Mutating a minibinder against a DUF4143 protein

Our target was a DUF4143 domain-containing protein from Desulfosarcina, possibly just one domain of it. The site spanned several strands and their neighbouring helices and loops, a surface mixing aromatic rings, charged side chains and exposed backbone.

The target sequence was: MHYSFSEDRGKHLENLVFRHIREKTEEIYFARNGWECDFTVFQAGRPATLVQVTQHLGRDNLDRELKGLTSGKQFIGNADGLLLVDTADRDLNIPGWIQLRTVKQWLLGWE

The starting binder, 69 residues long, was: SRRALIEEAYRDNKRVFIANGETPEEVRRKFDEVLNAGLSDAEFRAAIAALEAEKIELFKKMLHPARDR

Predicted structure:
């Protein structure tokens, strides 16, 4: 039960993000095998967007979350990065090409 | 210059073509042909955009479609 509870919360957040992206485009993919990234999204007239979703972003998982974005960018060449969270530690070093947003603010359309 | 634009495009796009089975020499040739084709400025930009679109379609084949649960 403990592991199911944790997986259910993570899956719920990813599903919310997926459904919101789906309102804008059907071109939604994920990466597994070789490199891992929660979503890779294509929209007409925009660079590809690499998306990572996590409930909490902290010093202990920052490198892992960023690696999915940086690996994808190195492979595809031109992409925007988006980190979506419920909460995050303060003072995290986020590369300038990656936007860190809460899922709530992102769902509401705040830039 | 056109040469600088082709070098940048090659550098940015080569990894996907190579991952899909082309040799580095084949990919270099693919981009160099655009430089050497005697194209108008509009045709030159369109040719680069076509190679980038081809790269994107190959990249999508390396990924897995996401789906609703």
């Amino acid at each position: 039960m403990h592991y199911s509870f944790s997986e259910d919360r993570g899956k719920h957040l990813e599903n919310l993000v997926f459904r919101h992206i789906r309102e804008k485009t059907e071109e939604i993919y994920f990466a597994r095998n070789g490199w891992e990234c929660d979503f890779t999204v294509f929209q007409a007239g925009r660079p590809a967007t690499l998306v990572q979703v996590t409930q909490h972003l902290g010093r202990d998982n920052l490198d892992r979350e960023l690696k999915g974005l940086t690996s994808g960018k190195q492979f595809i060449g031109n992409a925007d990065g988006l980190l979506l969270v419920d909460t995050a530690d303060r003072d995290l070093n986020i590369p300038g090409w990656i936007q860190l947003r809460t899922v709530k603010q992102w769902l509401l359309g705040w830039e | 210059s056109r040469r600088a634009l082709i070098e940048e495009a090659y550098r940015d796009n080569k990894r996907v073509f190579i991952a899909n089975g082309e040799t580095p020499e084949e990919v270099r040739r693919k981009f160099d042909e655009v430089l050497n084709a005697g194209l108008s400025d509009a045709e030159f930009r369109a040719a680069i955009a076509a190679l980038e679109a081809e790269k994107i379609e190959l990249f999508k084949k390396m990924l897995h479609p996401a789906r609703d649960r």

Every structure and binding outcome here was a prediction, with no measured affinity behind it.

At the start, the binder's first helix laid Arg15, Val16 and Ala19 against target Phe75. Its third helix set Phe59 among target Trp35, Phe42, Phe75 and Ile76, while binder Lys60 formed a salt bridge with target Glu27. The binder's tail then ran along target Ile28 to Phe30, hydrogen-bonded backbone to backbone. Each variant was made from, and compared with, the best design so far, which I'll call the working design. All mutations were in the binder.

The first variant, Asp12 to Gln with Lys55 to Ala, was predicted to boost binding. Asp12 had only grazed the target, whereas Gln12 lay against target Gly77 and Asn78 and made a backbone hydrogen bond with the glycine. That may have outweighed losing the hydrogen bond from binder Lys55 to target Ile76, along with some tail contacts. Both mutations entered the working design.

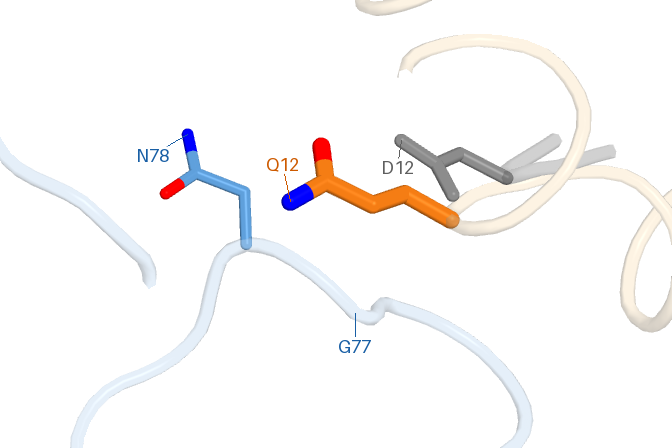
Asp12 to Gln, with the old side chain in gray, the new one in orange, and target Gly77 and Asn78 in blue. Throughout, dashed lines are the polar contacts of just the one model drawn; the text goes by what most predictions agree on, which may be fewer bonds.

Ala55 to Leu with Arg69 to Met was predicted to diminish binding. Leucine made fuller contact with target Ile76, but methionine, now against target Phe30, could not keep the arginine's salt bridge to target Glu14. Binder Gln12 also lost its backbone bond. Perhaps the added nonpolar contact did not repay those polar losses, and the pair was dropped.

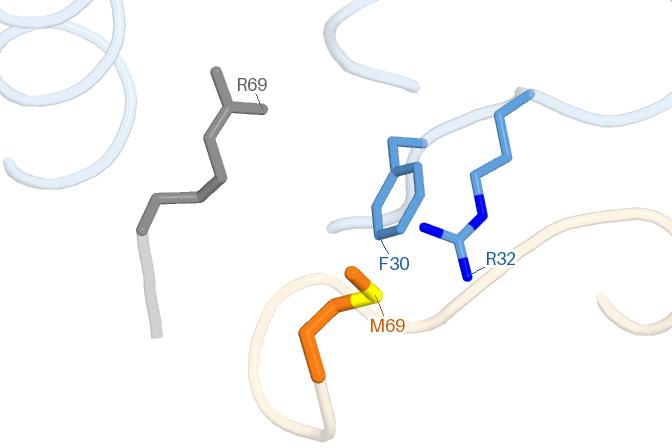
Arg69 to Met near target Phe30 and Arg32, with the old binder laid onto the new pose.

Next came Ala19 to Asp, Pro65 to Val, Ala66 to Asp and Arg69 to Gln, which together greatly diminished predicted binding. The binder could no longer be placed reliably. Ala66 had rested on target Phe18, Ile28 and Tyr29, and Ala19 near target Phe75, so putting charges beside nonpolar groups may have been costly, though no single mutation could be blamed.

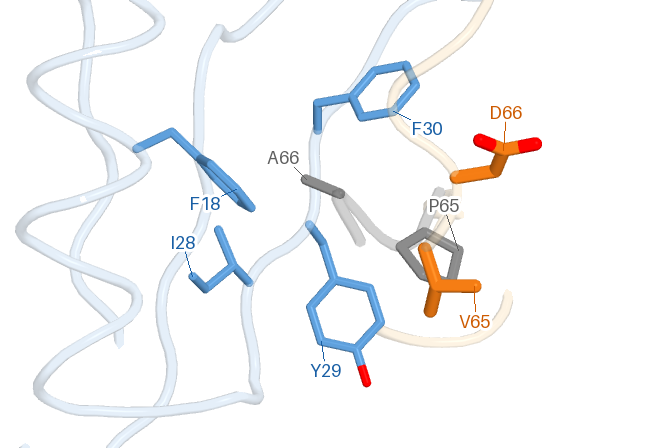
Ala66 to Asp and Pro65 to Val, laid onto the earlier pose beside target Phe18, Ile28, Tyr29 and Phe30.

With Leu63 to Val and Ala66 to Ile, predicted binding diminished sharply, and the binder's placement was uncertain. Leu63, at the base of the tail, had nestled among target Tyr29, Ala31, Trp35 and Thr40. Both replacements were still nonpolar, but they branched close to the backbone, and valine had less reach. Shape may therefore have mattered as much as hydrophobicity.

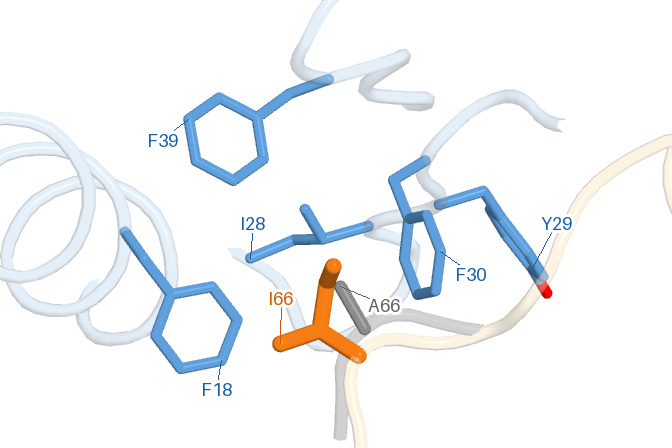
Ala66 to Ile beside target Phe18, Ile28, Tyr29, Phe30 and Phe39.

Phe59 to Leu, paired with Leu63 to Ile, was predicted to diminish binding greatly. There was no dependable complex to inspect, so I can reason only from the old contacts. The broad ring of Phe59 had met the aromatic cluster of target Trp35, Phe42 and Phe75. Leucine probably filled that space less well, while isoleucine reshaped the adjoining contact.

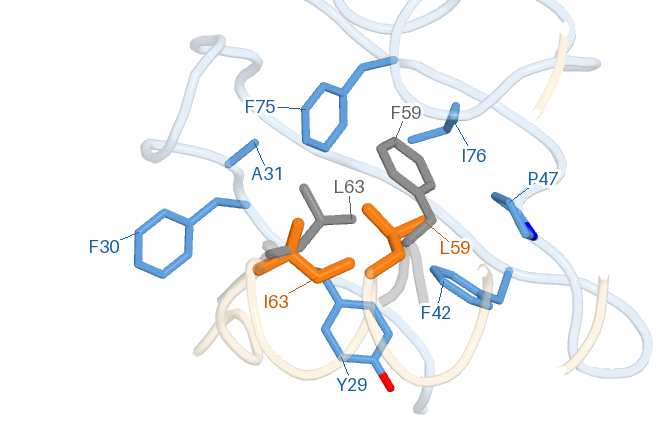
Leu63 to Ile and Phe59 to Leu among target Tyr29, Ala31, Phe42, Phe75 and Ile76.

In the first helix, Asn13 to Val and Arg15 to Ala were predicted to boost binding. The contacts did little to explain it: position 13 stayed at the fringe, and Ala15 kept the arginine's contact with target Phe75 while giving up target Gln74. Alanine's preference for helices, or removing a flexible charged side chain, might have helped. Both mutations joined the working design.

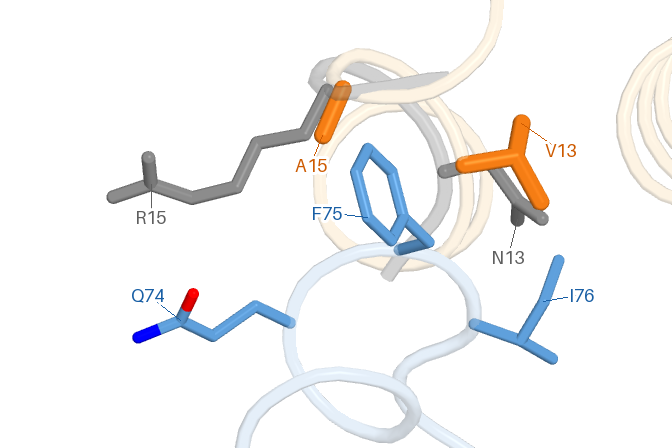
Arg15 to Ala and Asn13 to Val near target Gln74, Phe75 and Ile76.

The variant carrying Ile56 to Asn and His64 to Ser was predicted to diminish binding by a wide margin. In the third helix, Ile56 had bridged target Phe42 and Ile76, while the polar asparagine touched only Phe42. Ser64 kept the backbone bond to target Phe30 but lost the histidine's packing there. New hydrogen bonds from binder Ser64 and Leu63 to target Arg32 apparently did not compensate in this setting.

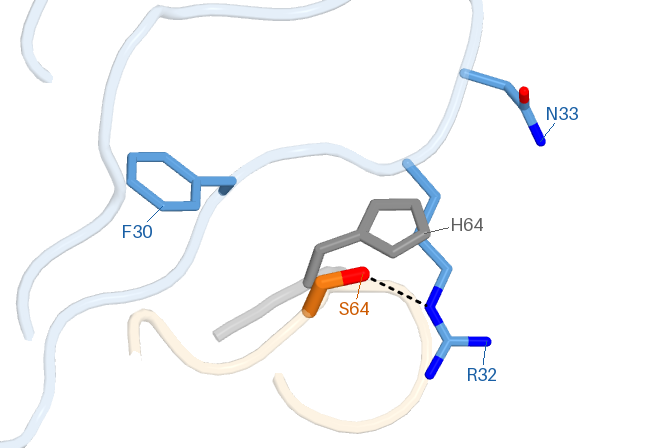
His64 to Ser beside target Phe30, Arg32 and Asn33.

Ala19 to Ile with Lys60 to Val strongly diminished predicted binding and left no trustworthy arrangement of the complex. Lys60 had been doing double duty, its charged tip pairing with target Glu27 and its hydrocarbon stem lying on target Tyr29 and Phe42. Valine had neither the charge nor the length, a plausible cause, although extra bulk at binder position 19 may have contributed.

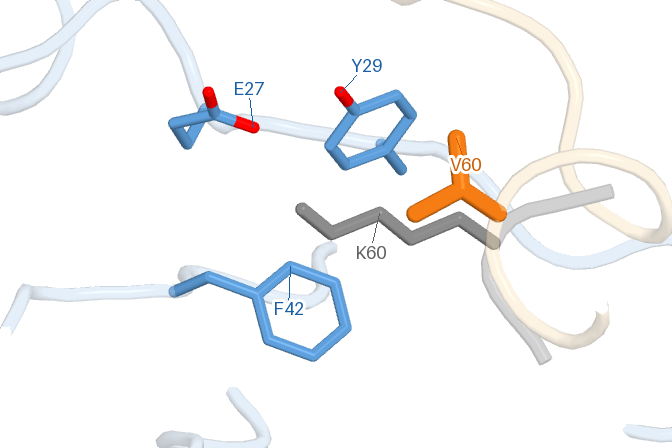
Lys60 to Val beside target Glu27, Tyr29 and Phe42.

Another variant combined Gln12 to His, Val13 to Trp, His64 to Trp and Pro65 to Met. Predicted binding was greatly diminished, and where the binder sat was unclear. These mutations put larger side chains both near target Phe75 to Asn78 and along target Tyr29 and Phe30, so either region could have been disturbed.

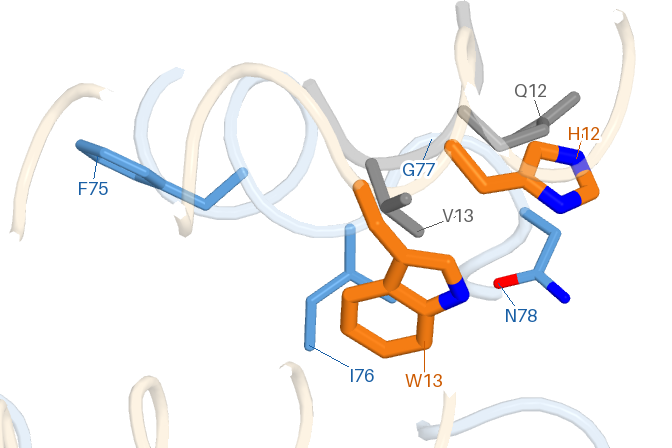
Gln12 to His and Val13 to Trp near target Phe75, Ile76, Gly77 and Asn78.

Val16 to Ser and Arg69 to Phe were together predicted to diminish binding. Serine exchanged valine's nonpolar contact with target Phe75 for a hydrogen bond to that residue's backbone. Binder Phe69 spread across target Asn15, Phe18 and Phe39, but binder Leu63 lost touch with target Phe42. One reading was that gains at the tail's tip could not replace packing nearer the centre.

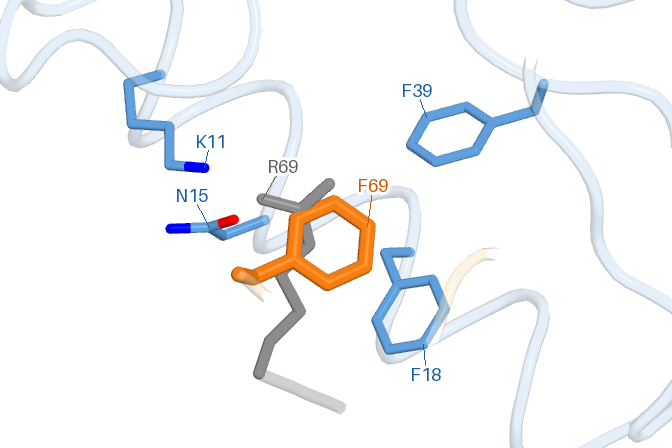
Arg69 to Phe near target Lys11, Asn15, Phe18 and Phe39, with the old binder laid onto the new pose.

For Ile56 to Met with Arg69 to Met, the prediction was diminished binding. Met56 still met target Phe42 and Ile76, while Met69 removed a positive charge near target Lys11 and added contact with target Phe39. That looked harmless or even helpful, so the contacts left this result unexplained.

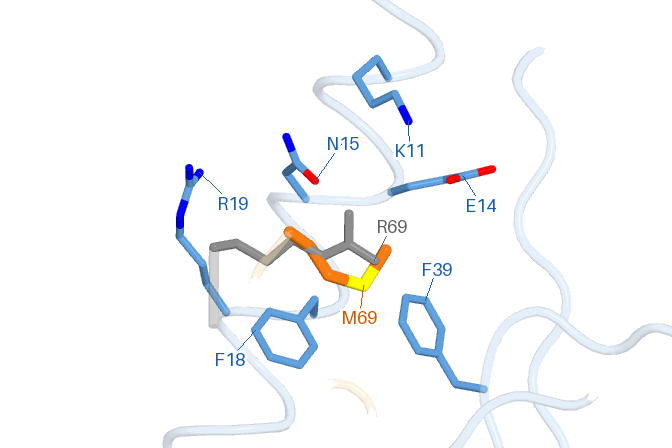
Arg69 to Met among target Lys11, Glu14, Asn15, Phe18, Arg19 and Phe39.

In the third helix, Phe59 to Gln and Lys60 to Phe were predicted to diminish binding severely. No credible docking emerged. Glutamine would have brought a polar amide into the target's aromatic cluster, and phenylalanine could not pair with target Glu27. Moving the ring one position along was apparently no substitute for the original arrangement.

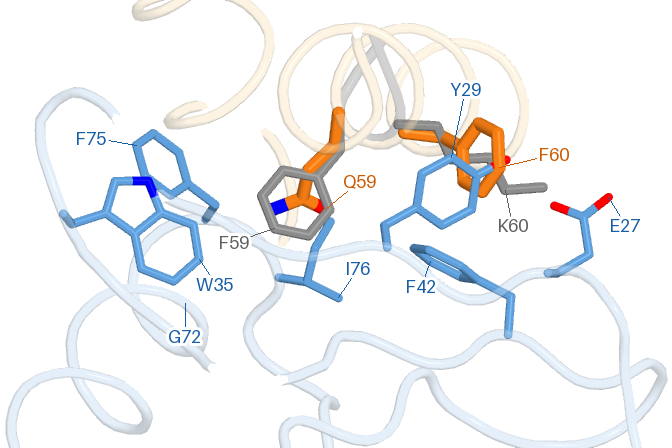
Phe59 to Gln and Lys60 to Phe, laid onto the earlier pose among target Glu27, Tyr29, Trp35, Phe42 and Phe75.

The charge reversals Lys60 to Glu and Arg67 to Glu greatly diminished predicted binding, leaving the binder without a well-defined position. Arg67 had only brushed target Phe18, so suspicion fell more naturally on position 60, where glutamate would have faced the like charge of target Glu27. The mutations were not tested separately, however.

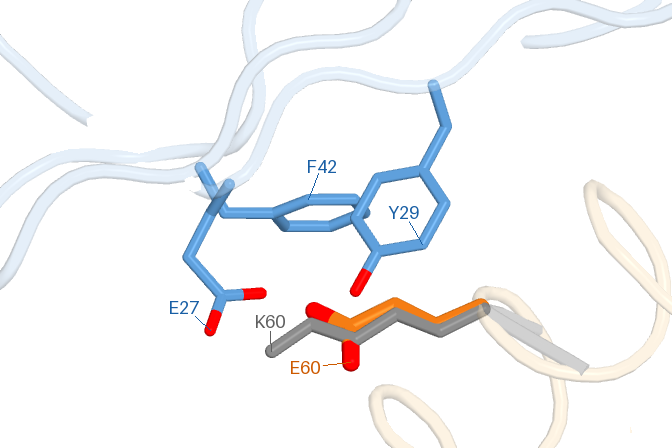
Lys60 to Glu, laid onto the earlier pose beside target Glu27, Tyr29 and Phe42.

Gln12 to Trp with Lys60 to Arg was predicted to diminish binding steeply. Arginine kept the salt bridge and added hydrogen bonds to target Tyr29 and Gly45. Tryptophan reached target Pro47 and Ile76, but the glutamine's bonds to target Gly77 disappeared. Meanwhile binder Ile56 left target Phe42 and Ile76 for target Arg46 and Pro47, suggesting that the larger residues had shifted the fit.

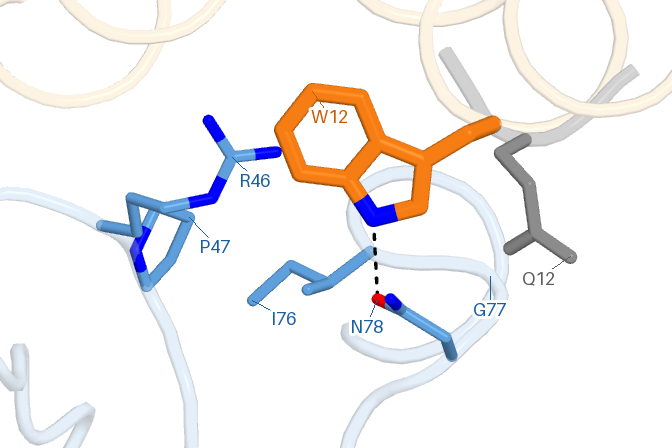
Gln12 to Trp among target Arg46, Pro47, Ile76, Gly77 and Asn78.

Then came Ala15 to Arg and Phe31 to Leu, and predicted binding diminished greatly. The restored arginine regained target Gln74, but binder Gln12 lost its backbone-to-backbone bond and binder Leu63 lost target Phe42. Position 31, in the binder's second helix, had no consistent target contact with either side chain, so any effect from it was probably indirect, through the binder's own fold.

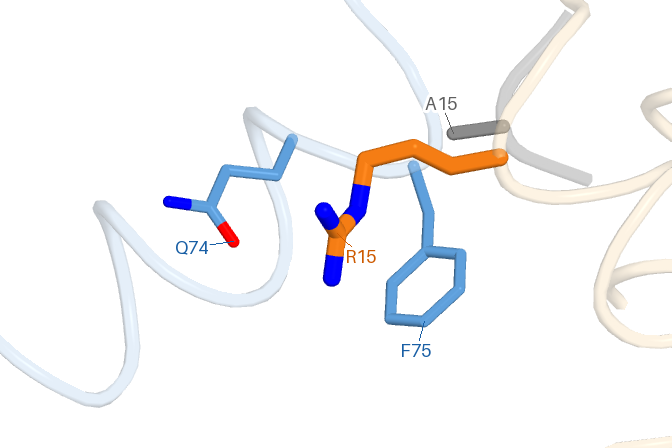
Ala15 to Arg beside target Gln74 and Phe75.

Ala66 to Met with Arg69 to Ala left predicted binding essentially unchanged. Methionine kept the alanine's contacts and extended to target Tyr29, Phe30 and Phe39. Ala69 let go of target Phe18 while removing the charge near target Lys11. Gains and losses may have cancelled, or this end of the tail may have mattered little. The working design stayed as it was.

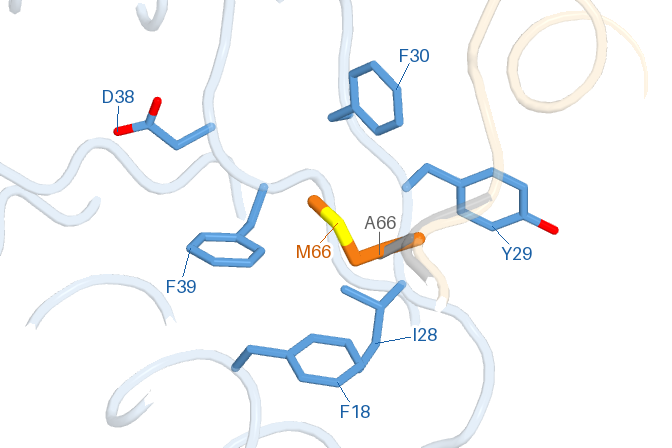
Ala66 to Met among target Phe18, Ile28, Tyr29, Phe30 and Phe39.

Glu52 to Tyr, Ile56 to Asn, His64 to Ser and Ala66 to Glu were together predicted to boost binding greatly. Tyr52 reached target Asn78, whereas the glutamate had made no lasting contact. Asn56 touched target Phe42, and Ser64 lay against target Phe30 and Arg32 with its backbone bond intact. Glu66 gave up the backbone bond to target Ile28 and only skimmed target Phe30. The tail shed other contacts too, but binder Val16, Ala19 and Phe59 gained packing against target Ile76, Phe75 and Thr40, respectively.

Recall that Asn56 and Ser64, without the other two mutations, had sharply diminished predicted binding in this same working design. Adding Tyr52 and Glu66 reversed that outcome, perhaps by letting the tail rearrange and the helices settle, though their separate roles remained unknown. All four mutations were kept.

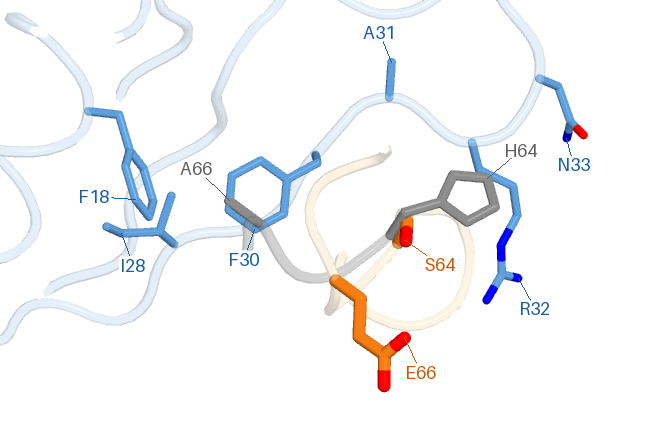
His64 to Ser and Ala66 to Glu near target Phe18, Ile28, Phe30 and Arg32.

That variant was the best overall, with a confidently modelled interface and predicted binding far above that of the starting design. It carried Gln12, Val13, Ala15, Tyr52, Ala55, Asn56, Ser64 and Glu66.

Its sequence was: SRRALIEEAYRQVKAVFIANGETPEEVRRKFDEVLNAGLSDAEFRAAIAALYAEANELFKKMLSPERDR

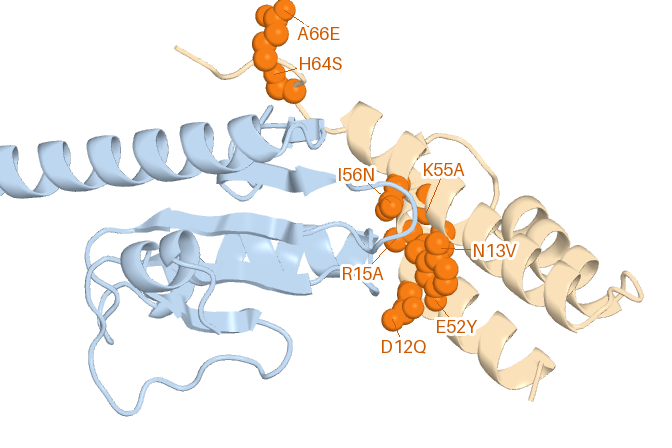
The whole final complex, with the target in pale blue, the binder in pale orange and side chains that differ from the start as orange spheres.

So what did this target want from a binder? The predictions favored an aromatic ring at binder position 59, seated among target Trp35, Phe42 and Phe75, with leucine at 63 against target Tyr29 and Thr40. At binder position 60 they favored lysine, offering a charge to target Glu27 and a nonpolar stem to the nearby rings. Every variant that altered these residues greatly diminished predicted binding, even with conservative replacements, although each carried more than one mutation.

Around that centre, the predictions favored small nonpolar residues at binder positions 15, 16 and 19 over target Phe75, glutamine at 12 bonded to target Gly77, and a backbone bond from 64 to target Phe30. Binder Tyr52, Asn56, Ser64 and Glu66 were favored as a set. The things to avoid were shrinking the central ring, removing or reversing the lysine's charge, putting bulky rings at binder position 12, and counting on extra nonpolar contacts at the tail's tip to boost predicted binding.